# Mutating a minibinder against a competence protein

The target is a competence protein from Actinomycetes, possibly a single domain of it.

Target sequence: MADDDVVEGTDTSDELIEQLAQLASDKELTLGCAESLTAGTLAARLGAAKGSSDWFRGGIVAYSREVKYGLLEVPEGPVVSESAARTMAESTSRLLGADIVVAVSGAGGPDPQDGRPPGTVCFATTGPDGTRSEEQRFDGDPQDVLARTVRHALSLLVERASA

Starting binder sequence: RLSAAKARAALRAIVEEARRRGAFEILIDVDLDENTINVAFRYRRGGDLYEARVRYEVDPETGEPTPVEEEVEVVERR

Modelled complex:
């Protein structure tokens, strides 16, 4: 895996990680992640960051529906949804003991998933002020979608750590 | 096939064991089709940073996790 962003014209993931590490250290926050389509890539970027042993609690890769339903307590049904992402984030926060968790669940492509077109990714973050969620639509092939998902998840973590 | 409840109980036991070994970063990959849980965790000993990778097989009847493979490597020396 390259250390840089995979999408041409952007290299902000390293900048986001640096911001995140500073914020987590300054505020004594612990962070975690729950992944599906990114298959551990987000956790790998966070774990490689300088000082991560002080603030990164790790992550859970819940690639299959069965893992989402059973382990992360997502209600049976669509997993590419804001509701599923919210549950993934909250469950992972409890399991890892992390203050802020970002969760990602989406249709990486090339085929639709849960009736959602390729490039649809749902995000959620937990934090002291509760859980937030959103849906994004990314263009490009599956690798483009993956790269943009990772970058956006990092931006959301920075946002929650700044609040 | 391993039930969700048993998989969750196995996960908790695995995380508690990793924490008992001093883990501060725990990465978990679960595959219920193969009744396996793969855990990577990092800890420090004598100033060096280690990463342990453990594969557990979970008994689908009892939910008991059994470590079947473990590798430990030095990630960083102080």

None of these binders has been made or tested; every structure and binding effect is a prediction.

1. In the binder's first strand, Glu25 rests on the target's Phe56, and Leu27 on its Gly58 and Gly59. What follows from mutating glutamate 25 to valine and leucine 27 to proline? Predicted affinity falls, and the mutant has no reliable placement on the target. This strand pairs with a target strand through backbone hydrogen bonds, and a proline in its middle may distort it, though the two mutations cannot be judged separately.

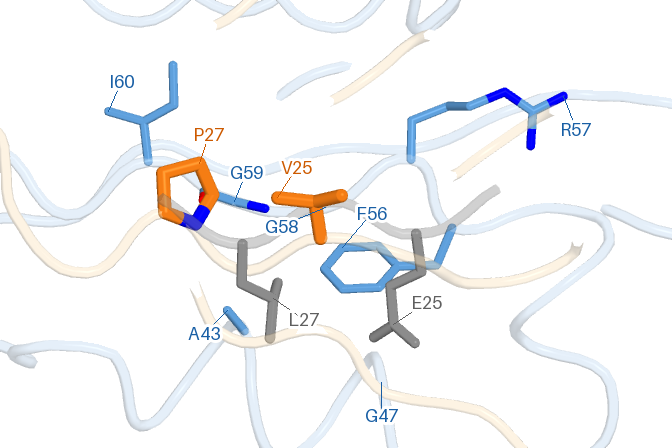
Leucine 27 to proline and glutamate 25 to valine near the target's Phe56, Gly58 and Gly59, with old side chains gray, new ones orange and target residues blue. In every panel, a dashed line is a polar contact in that particular model; some don't hold up in repeat predictions, and the text doesn't count them.

2. Also in that strand, Phe24 lies against the target's Ser53, while Asp29 grazes its Val61. How does the binder fare with phenylalanine 24 to glutamine and aspartate 29 to alanine? It is expected to be a weaker binder than the parent, the best design so far. Its position on the target becomes uncertain, leaving no contacts to show which mutation matters.

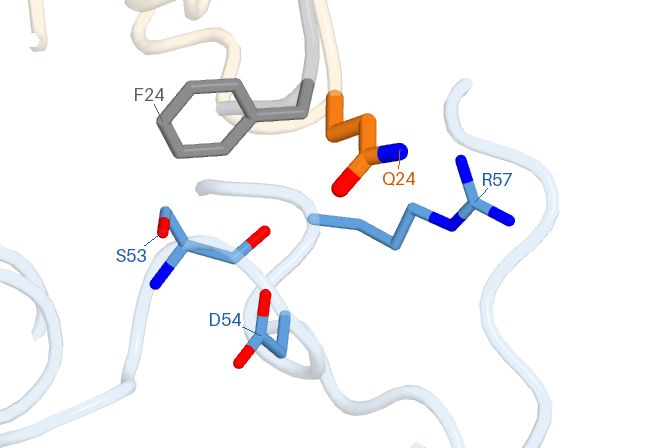
Phenylalanine 24 to glutamine beside the target's Ser53, Asp54 and Arg57.

3. In the binder's first helix, Ala4 touches the target's Gly70. Arg19, further along, hydrogen-bonds to the backbone of the target's Leu95 and Leu96 but sits near the like-charged Arg57. What do alanine 4 to glutamate and arginine 19 to glutamate do? Computed binding goes down, with no dependable bound arrangement. Glutamate could complement the target's Arg57, but it cannot donate hydrogen bonds to backbone carbonyls, and at binder position 4 it may be too large.

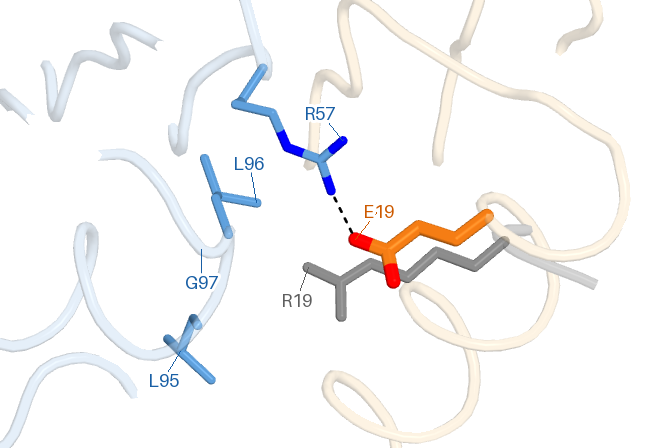
Arginine 19 to glutamate near the target's Arg57, Leu95 and Leu96.

4. Suppose the mutations are arginine 19 to leucine and phenylalanine 24 to tryptophan, replacing the binder residues that meet the target's Leu95 and Leu96 backbone and its Ser53. What happens? Predicted affinity falls, and the complex cannot be modelled with confidence. Leucine removes the charge repulsion but also the hydrogen-bond donors, and tryptophan may be too bulky; either could be responsible.

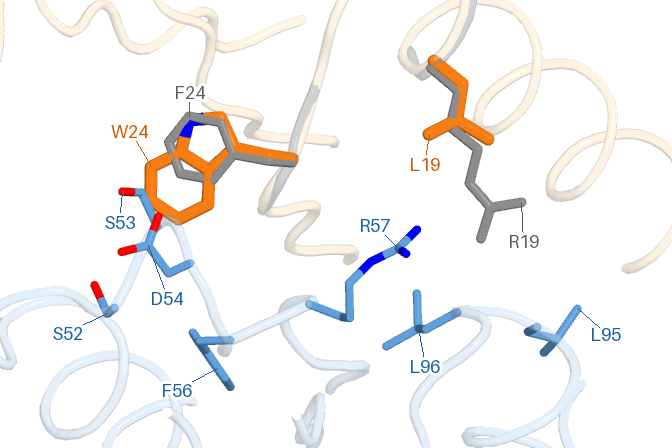
Phenylalanine 24 to tryptophan and arginine 19 to leucine, laid onto the parent's pose, near the target's Ser53, Arg57, Leu95 and Leu96.

5. The backbone of the binder's Ile26 hydrogen-bonds to the target's Arg57 and Gly59, close to where Phe24 meets the target's Ser53. What comes of phenylalanine 24 to leucine with isoleucine 26 to tyrosine? The mutant is expected to be a weaker binder, and where it would sit is unclear. A large tyrosine might crowd the paired strands, but the leucine may contribute too.

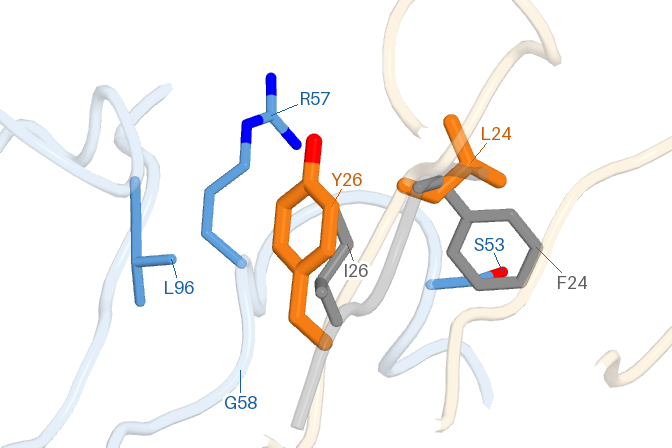
Isoleucine 26 to tyrosine and phenylalanine 24 to leucine near the target's Ser53, Arg57 and Leu96.

6. What does phenylalanine 24 to glutamine do alone, taking the binder's ring off the target's Ser53? Computed binding stays about the same. Gln24 only brushes the target's Ser53, Phe56 and Arg57, so the ring seems dispensable. The decline in mutant 2 therefore probably came from losing the binder's Asp29, or from the combination.

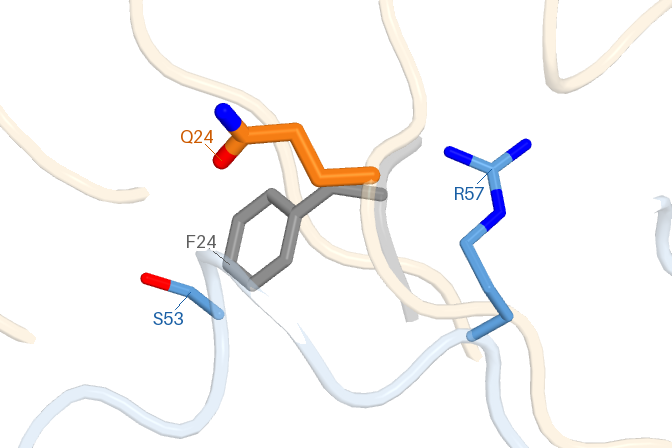
Phenylalanine 24 to glutamine beside the target's Ser53 and Arg57.

7. And phenylalanine 24 to methionine, at the same contact with the target's Ser53? Predicted affinity is essentially unchanged, and the parent is kept. The binder's Met24 lies against that serine as the ring did, suggesting that a flexible nonpolar chain serves equally well.

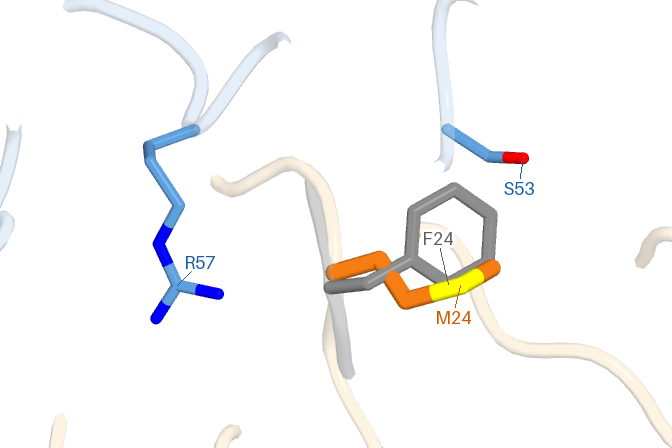
Phenylalanine 24 to methionine beside the target's Ser53 and Arg57.

8. Arg8, in the binder's first helix, lies across the target's Leu71 and Glu73 and forms a salt bridge with the glutamate. What is the effect of arginine 8 to threonine? Computed binding goes down sharply, and no trustworthy pose remains. Threonine is short, uncharged and poorly suited to helices, so it probably cannot replace arginine's reach or polar contacts. As a lone mutation, it marks this position as important.

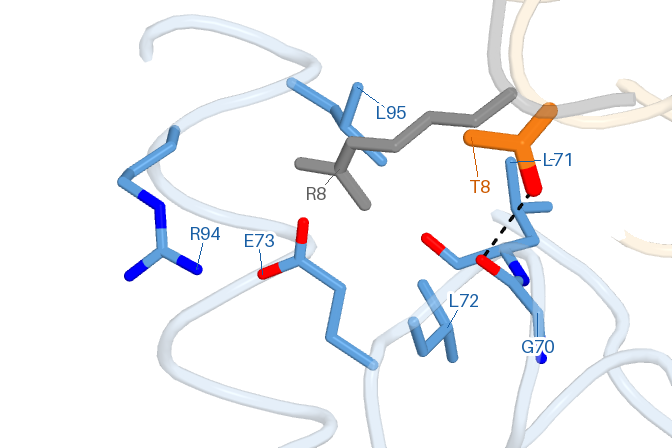
Arginine 8 to threonine near the target's Leu71, Glu73 and Leu95.

9. The binder's Glu25 rests on the target's Phe56, and its Ile28 makes backbone hydrogen bonds with the target's Gly59 and Val61. How do glutamate 25 to proline and isoleucine 28 to phenylalanine turn out? Predicted affinity rises, and this mutant becomes the parent. Phe28 keeps those bonds and adds side-chain contact with the target's Ile60 and Leu96, while Pro25 only skims the target's Phe56 to Gly58. The binder's Arg8, Ile26 and Leu27 gain contact with the target's Leu95, Phe56 and Gly40, respectively, although Arg8 leaves the target's Glu73 and Leu11 leaves its Leu71. Covering a hydrophobic patch with the ring is a plausible cause, but proline may help by stiffening the strand's start.

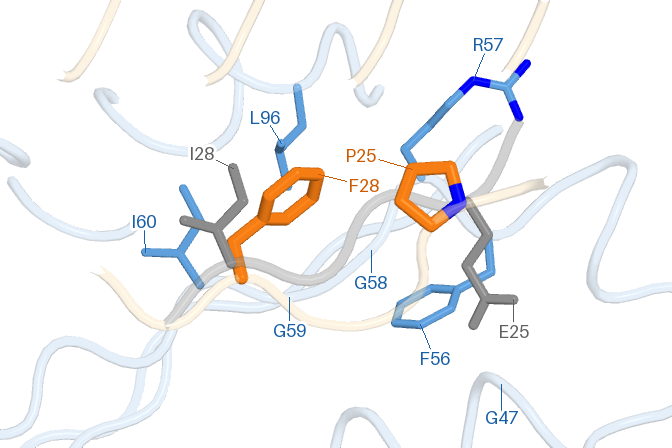
Isoleucine 28 to phenylalanine and glutamate 25 to proline near the target's Phe56, Gly59, Ile60 and Leu96.

10. Val30, further along the binder's strand, sits against the target's Leu71. What does valine 30 to alanine do? The mutant is expected to bind about as well as the parent and is not carried forward. Ala30 has only faint contact with the target's Val61, Val67 and Leu71, but the binder's Leu11 and Arg8 return to the target's Leu71 and Glu73, perhaps compensating.

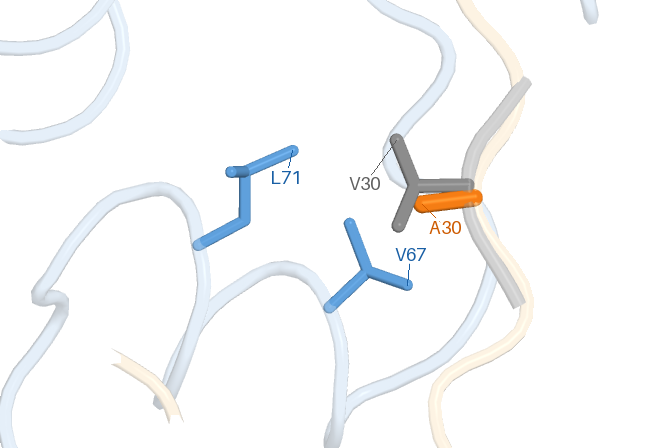
Valine 30 to alanine beside the target's Val67 and Leu71.

11. In this parent, Arg8 hydrogen-bonds to the backbone of the target's Gly70 and leans on its Leu95. Arg42, in the binder's second strand, hydrogen-bonds to the backbone of the target's Gly47. What about arginine 8 to leucine with arginine 42 to asparagine? Predicted affinity falls steeply. Asn42 preserves its bond, while Leu8 keeps the nonpolar contact but cannot make arginine's hydrogen bond. Together with mutant 8, this points toward position 8, without clearing position 42.

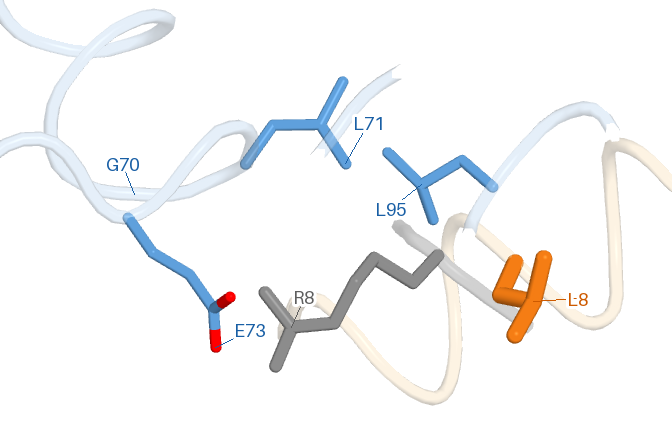
Arginine 8 to leucine near the target's Gly70, Glu73 and Leu95.

12. The binder's helical Ala7 just reaches the target's Leu71, and Leu32, in a binder loop, lightly touches the target's Glu66, Val67, Gly70 and Leu71. What results from alanine 7 to valine and leucine 32 to isoleucine? Computed binding goes down. Val7 settles against the target's Leu71, but Ile32 retains only a trace of contact with its Glu66, and the binder's Arg8 loses the bond to the target's Gly70. These side chains, both branched close to the backbone, may fit poorly against the target's helix.

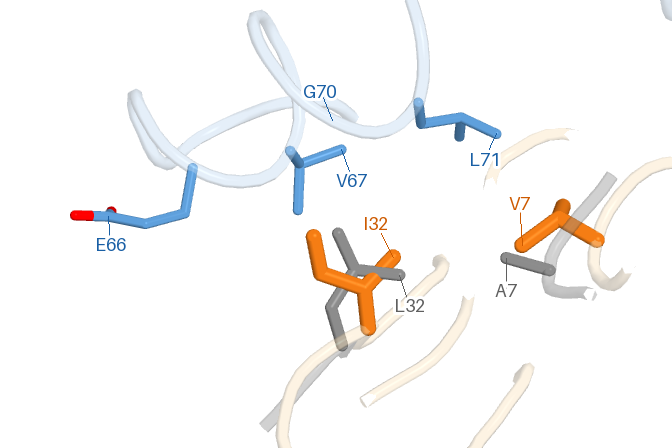
Leucine 32 to isoleucine and alanine 7 to valine near the target's Glu66, Val67, Gly70 and Leu71.

13. Arg12, in the binder's first helix, grazes the target's Leu95, much as Leu32 grazes the target's helix around Val67. How does arginine 12 to leucine fare with leucine 32 to asparagine? The mutant is expected to be a much weaker binder. Leu12 keeps the faint contact, Asn32 reaches only the target's Glu66, and the binder's Arg42 loses its bond to the target's Gly47. A short polar residue may suit the largely nonpolar surface opposite position 32 badly, though these modest changes do not fully explain so large a drop.

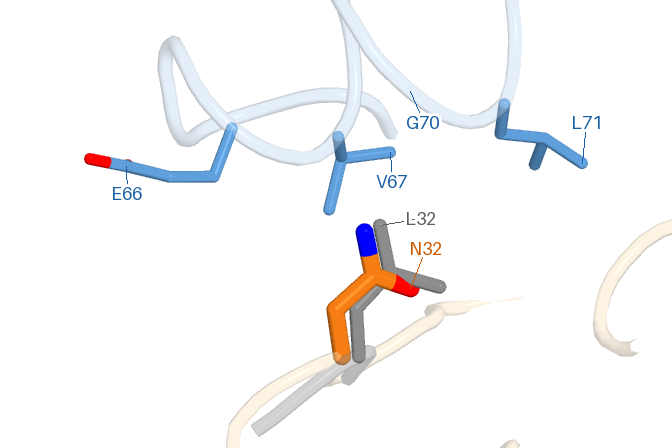
Leucine 32 to asparagine near the target's Glu66, Val67, Gly70 and Leu71.

14. The binder's Arg8 engages the target's Gly70 and Leu95, while its Pro25 skims the target's Phe56 to Gly58. What do arginine 8 to lysine and proline 25 to tyrosine bring? Predicted affinity falls. Lys8 contacts the target's Leu71 and Leu95 and forms a salt bridge with its Glu73, but lacks the bond to Gly70. Tyr25 lies on the target's Ala43, Ala44 and Phe56. Meanwhile, the binder's Ile26, Phe28 and Asp29 lose contact with the target's Phe56, Leu96 and Val61, respectively. Those losses may outweigh the gains, and a salt bridge alone appears insufficient.

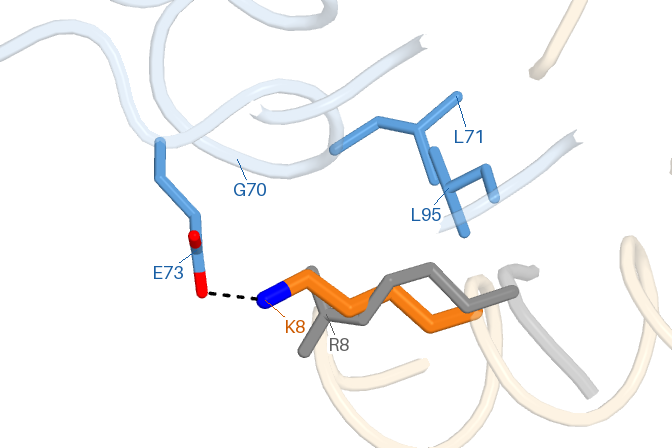
Arginine 8 to lysine near the target's Gly70, Leu71, Glu73 and Leu95.

15. What happens with valine 30 to arginine, where the binder's strand meets the target's Leu71? Computed binding goes down. Arg30 finds no lasting contact, and the binder shifts. Its first helix gains some contacts, but Phe24 leaves the target's Ser53, and Ile26 loses both the target's Phe56 and a backbone bond to its Gly59. Since alanine was tolerated, the trouble is probably a long, charged chain at a nonpolar spot.

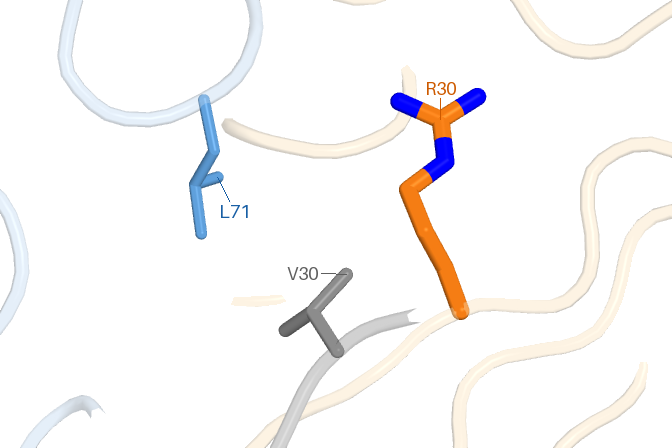
Valine 30 to arginine beside the target's Leu71.

16. The binder's Phe24 still rests on the target's Ser53, and its Leu32 lightly touches the target's helix around Val67. How do phenylalanine 24 to glutamine and leucine 32 to methionine perform together? Predicted affinity rises greatly, making this the new parent. Gln24 stays against the target's Ser53 and hydrogen-bonds to the side chain of its Ser52 and the backbone of Ser52 and Phe56. Met32 nestles against the target's Val67 and Gly70, and the binder's Arg8 and Leu11 regain the target's Glu73 and Leu71. Glutamine alone made no difference in mutant 6, which hints at methionine's flexible reach. However, that mutant had a different parent and lacked these hydrogen bonds, so both mutations may count.

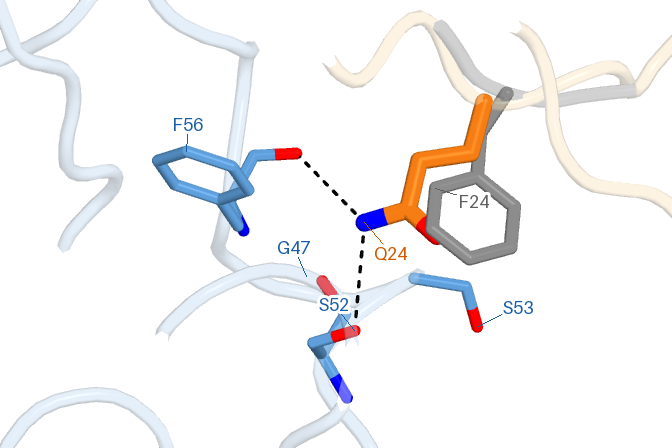
Phenylalanine 24 to glutamine near the target's Ser52, Ser53 and Phe56.

17. Ala4, early in the binder's first helix, touches the target's Gly70. What does alanine 4 to glycine do? Computed binding goes up, and the mutation is kept. Gly4 only brushes the target's Gly70 and Leu71. The binder's Arg8 gains a hydrogen bond to the backbone of the target's Leu71, while its Arg19 loses one to the target's Leu96. Removing the methyl group may let the helix settle in a way that favors Arg8.

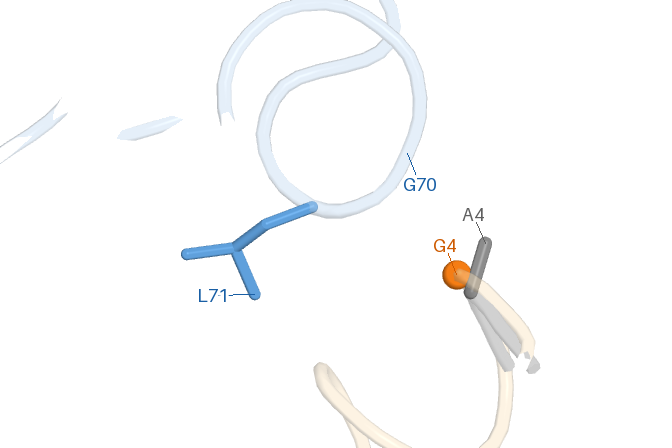
Alanine 4 to glycine beside the target's Gly70 and Leu71.

Mutant 17 is the best design overall, with a confidently modelled interface and far higher predicted affinity than the starting binder. It carries Gly4, Gln24, Pro25, Phe28 and Met32.

Final binder sequence: RLSGAKARAALRAIVEEARRRGAQPILFDVDMDENTINVAFRYRRGGDLYEARVRYEVDPETGEPTPVEEEVEVVERR

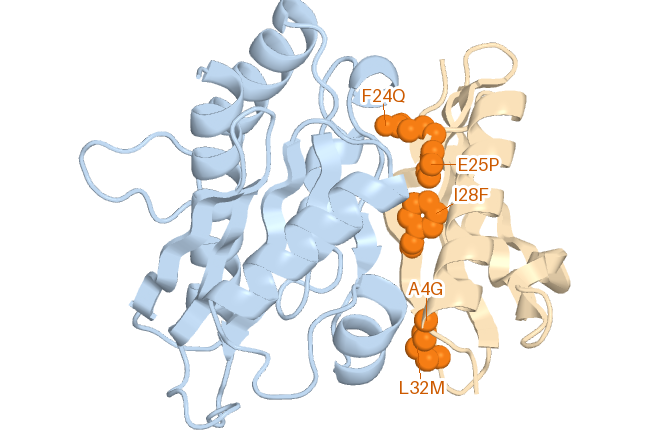
The whole final complex, with the target pale blue, the binder pale orange and side chains that differ from the start as orange spheres.

For this target, the predictions favor a binder strand that pairs with the target's Gly59 and Val61 through the backbone of positions 26 and 28. Along that strand they favor an aromatic ring at 28 over the target's Ile60 and Leu96, a small nonpolar residue at 30, and glutamine at 24 to hydrogen-bond with the target's Ser52 and Phe56. Proline suits position 25, and methionine at 32 covers the target's Val67 and Gly70. The residues at 24, 25, 28 and 32 arrived in pairs, so their individual shares are uncertain.

On the binder's helix, the predictions favor glycine at 4 and, most clearly, arginine at 8, which combines backbone hydrogen bonds to the target's Gly70 and Leu71, contact with its Leu71 and Leu95, and a salt bridge to its Glu73. They argue against shortening that arginine or placing arginine at 30. With less certainty, because each came with another mutation, they also disfavor proline at 27, tyrosine at 26, isoleucine or asparagine at 32, and replacing the binder's Arg19 or Asp29.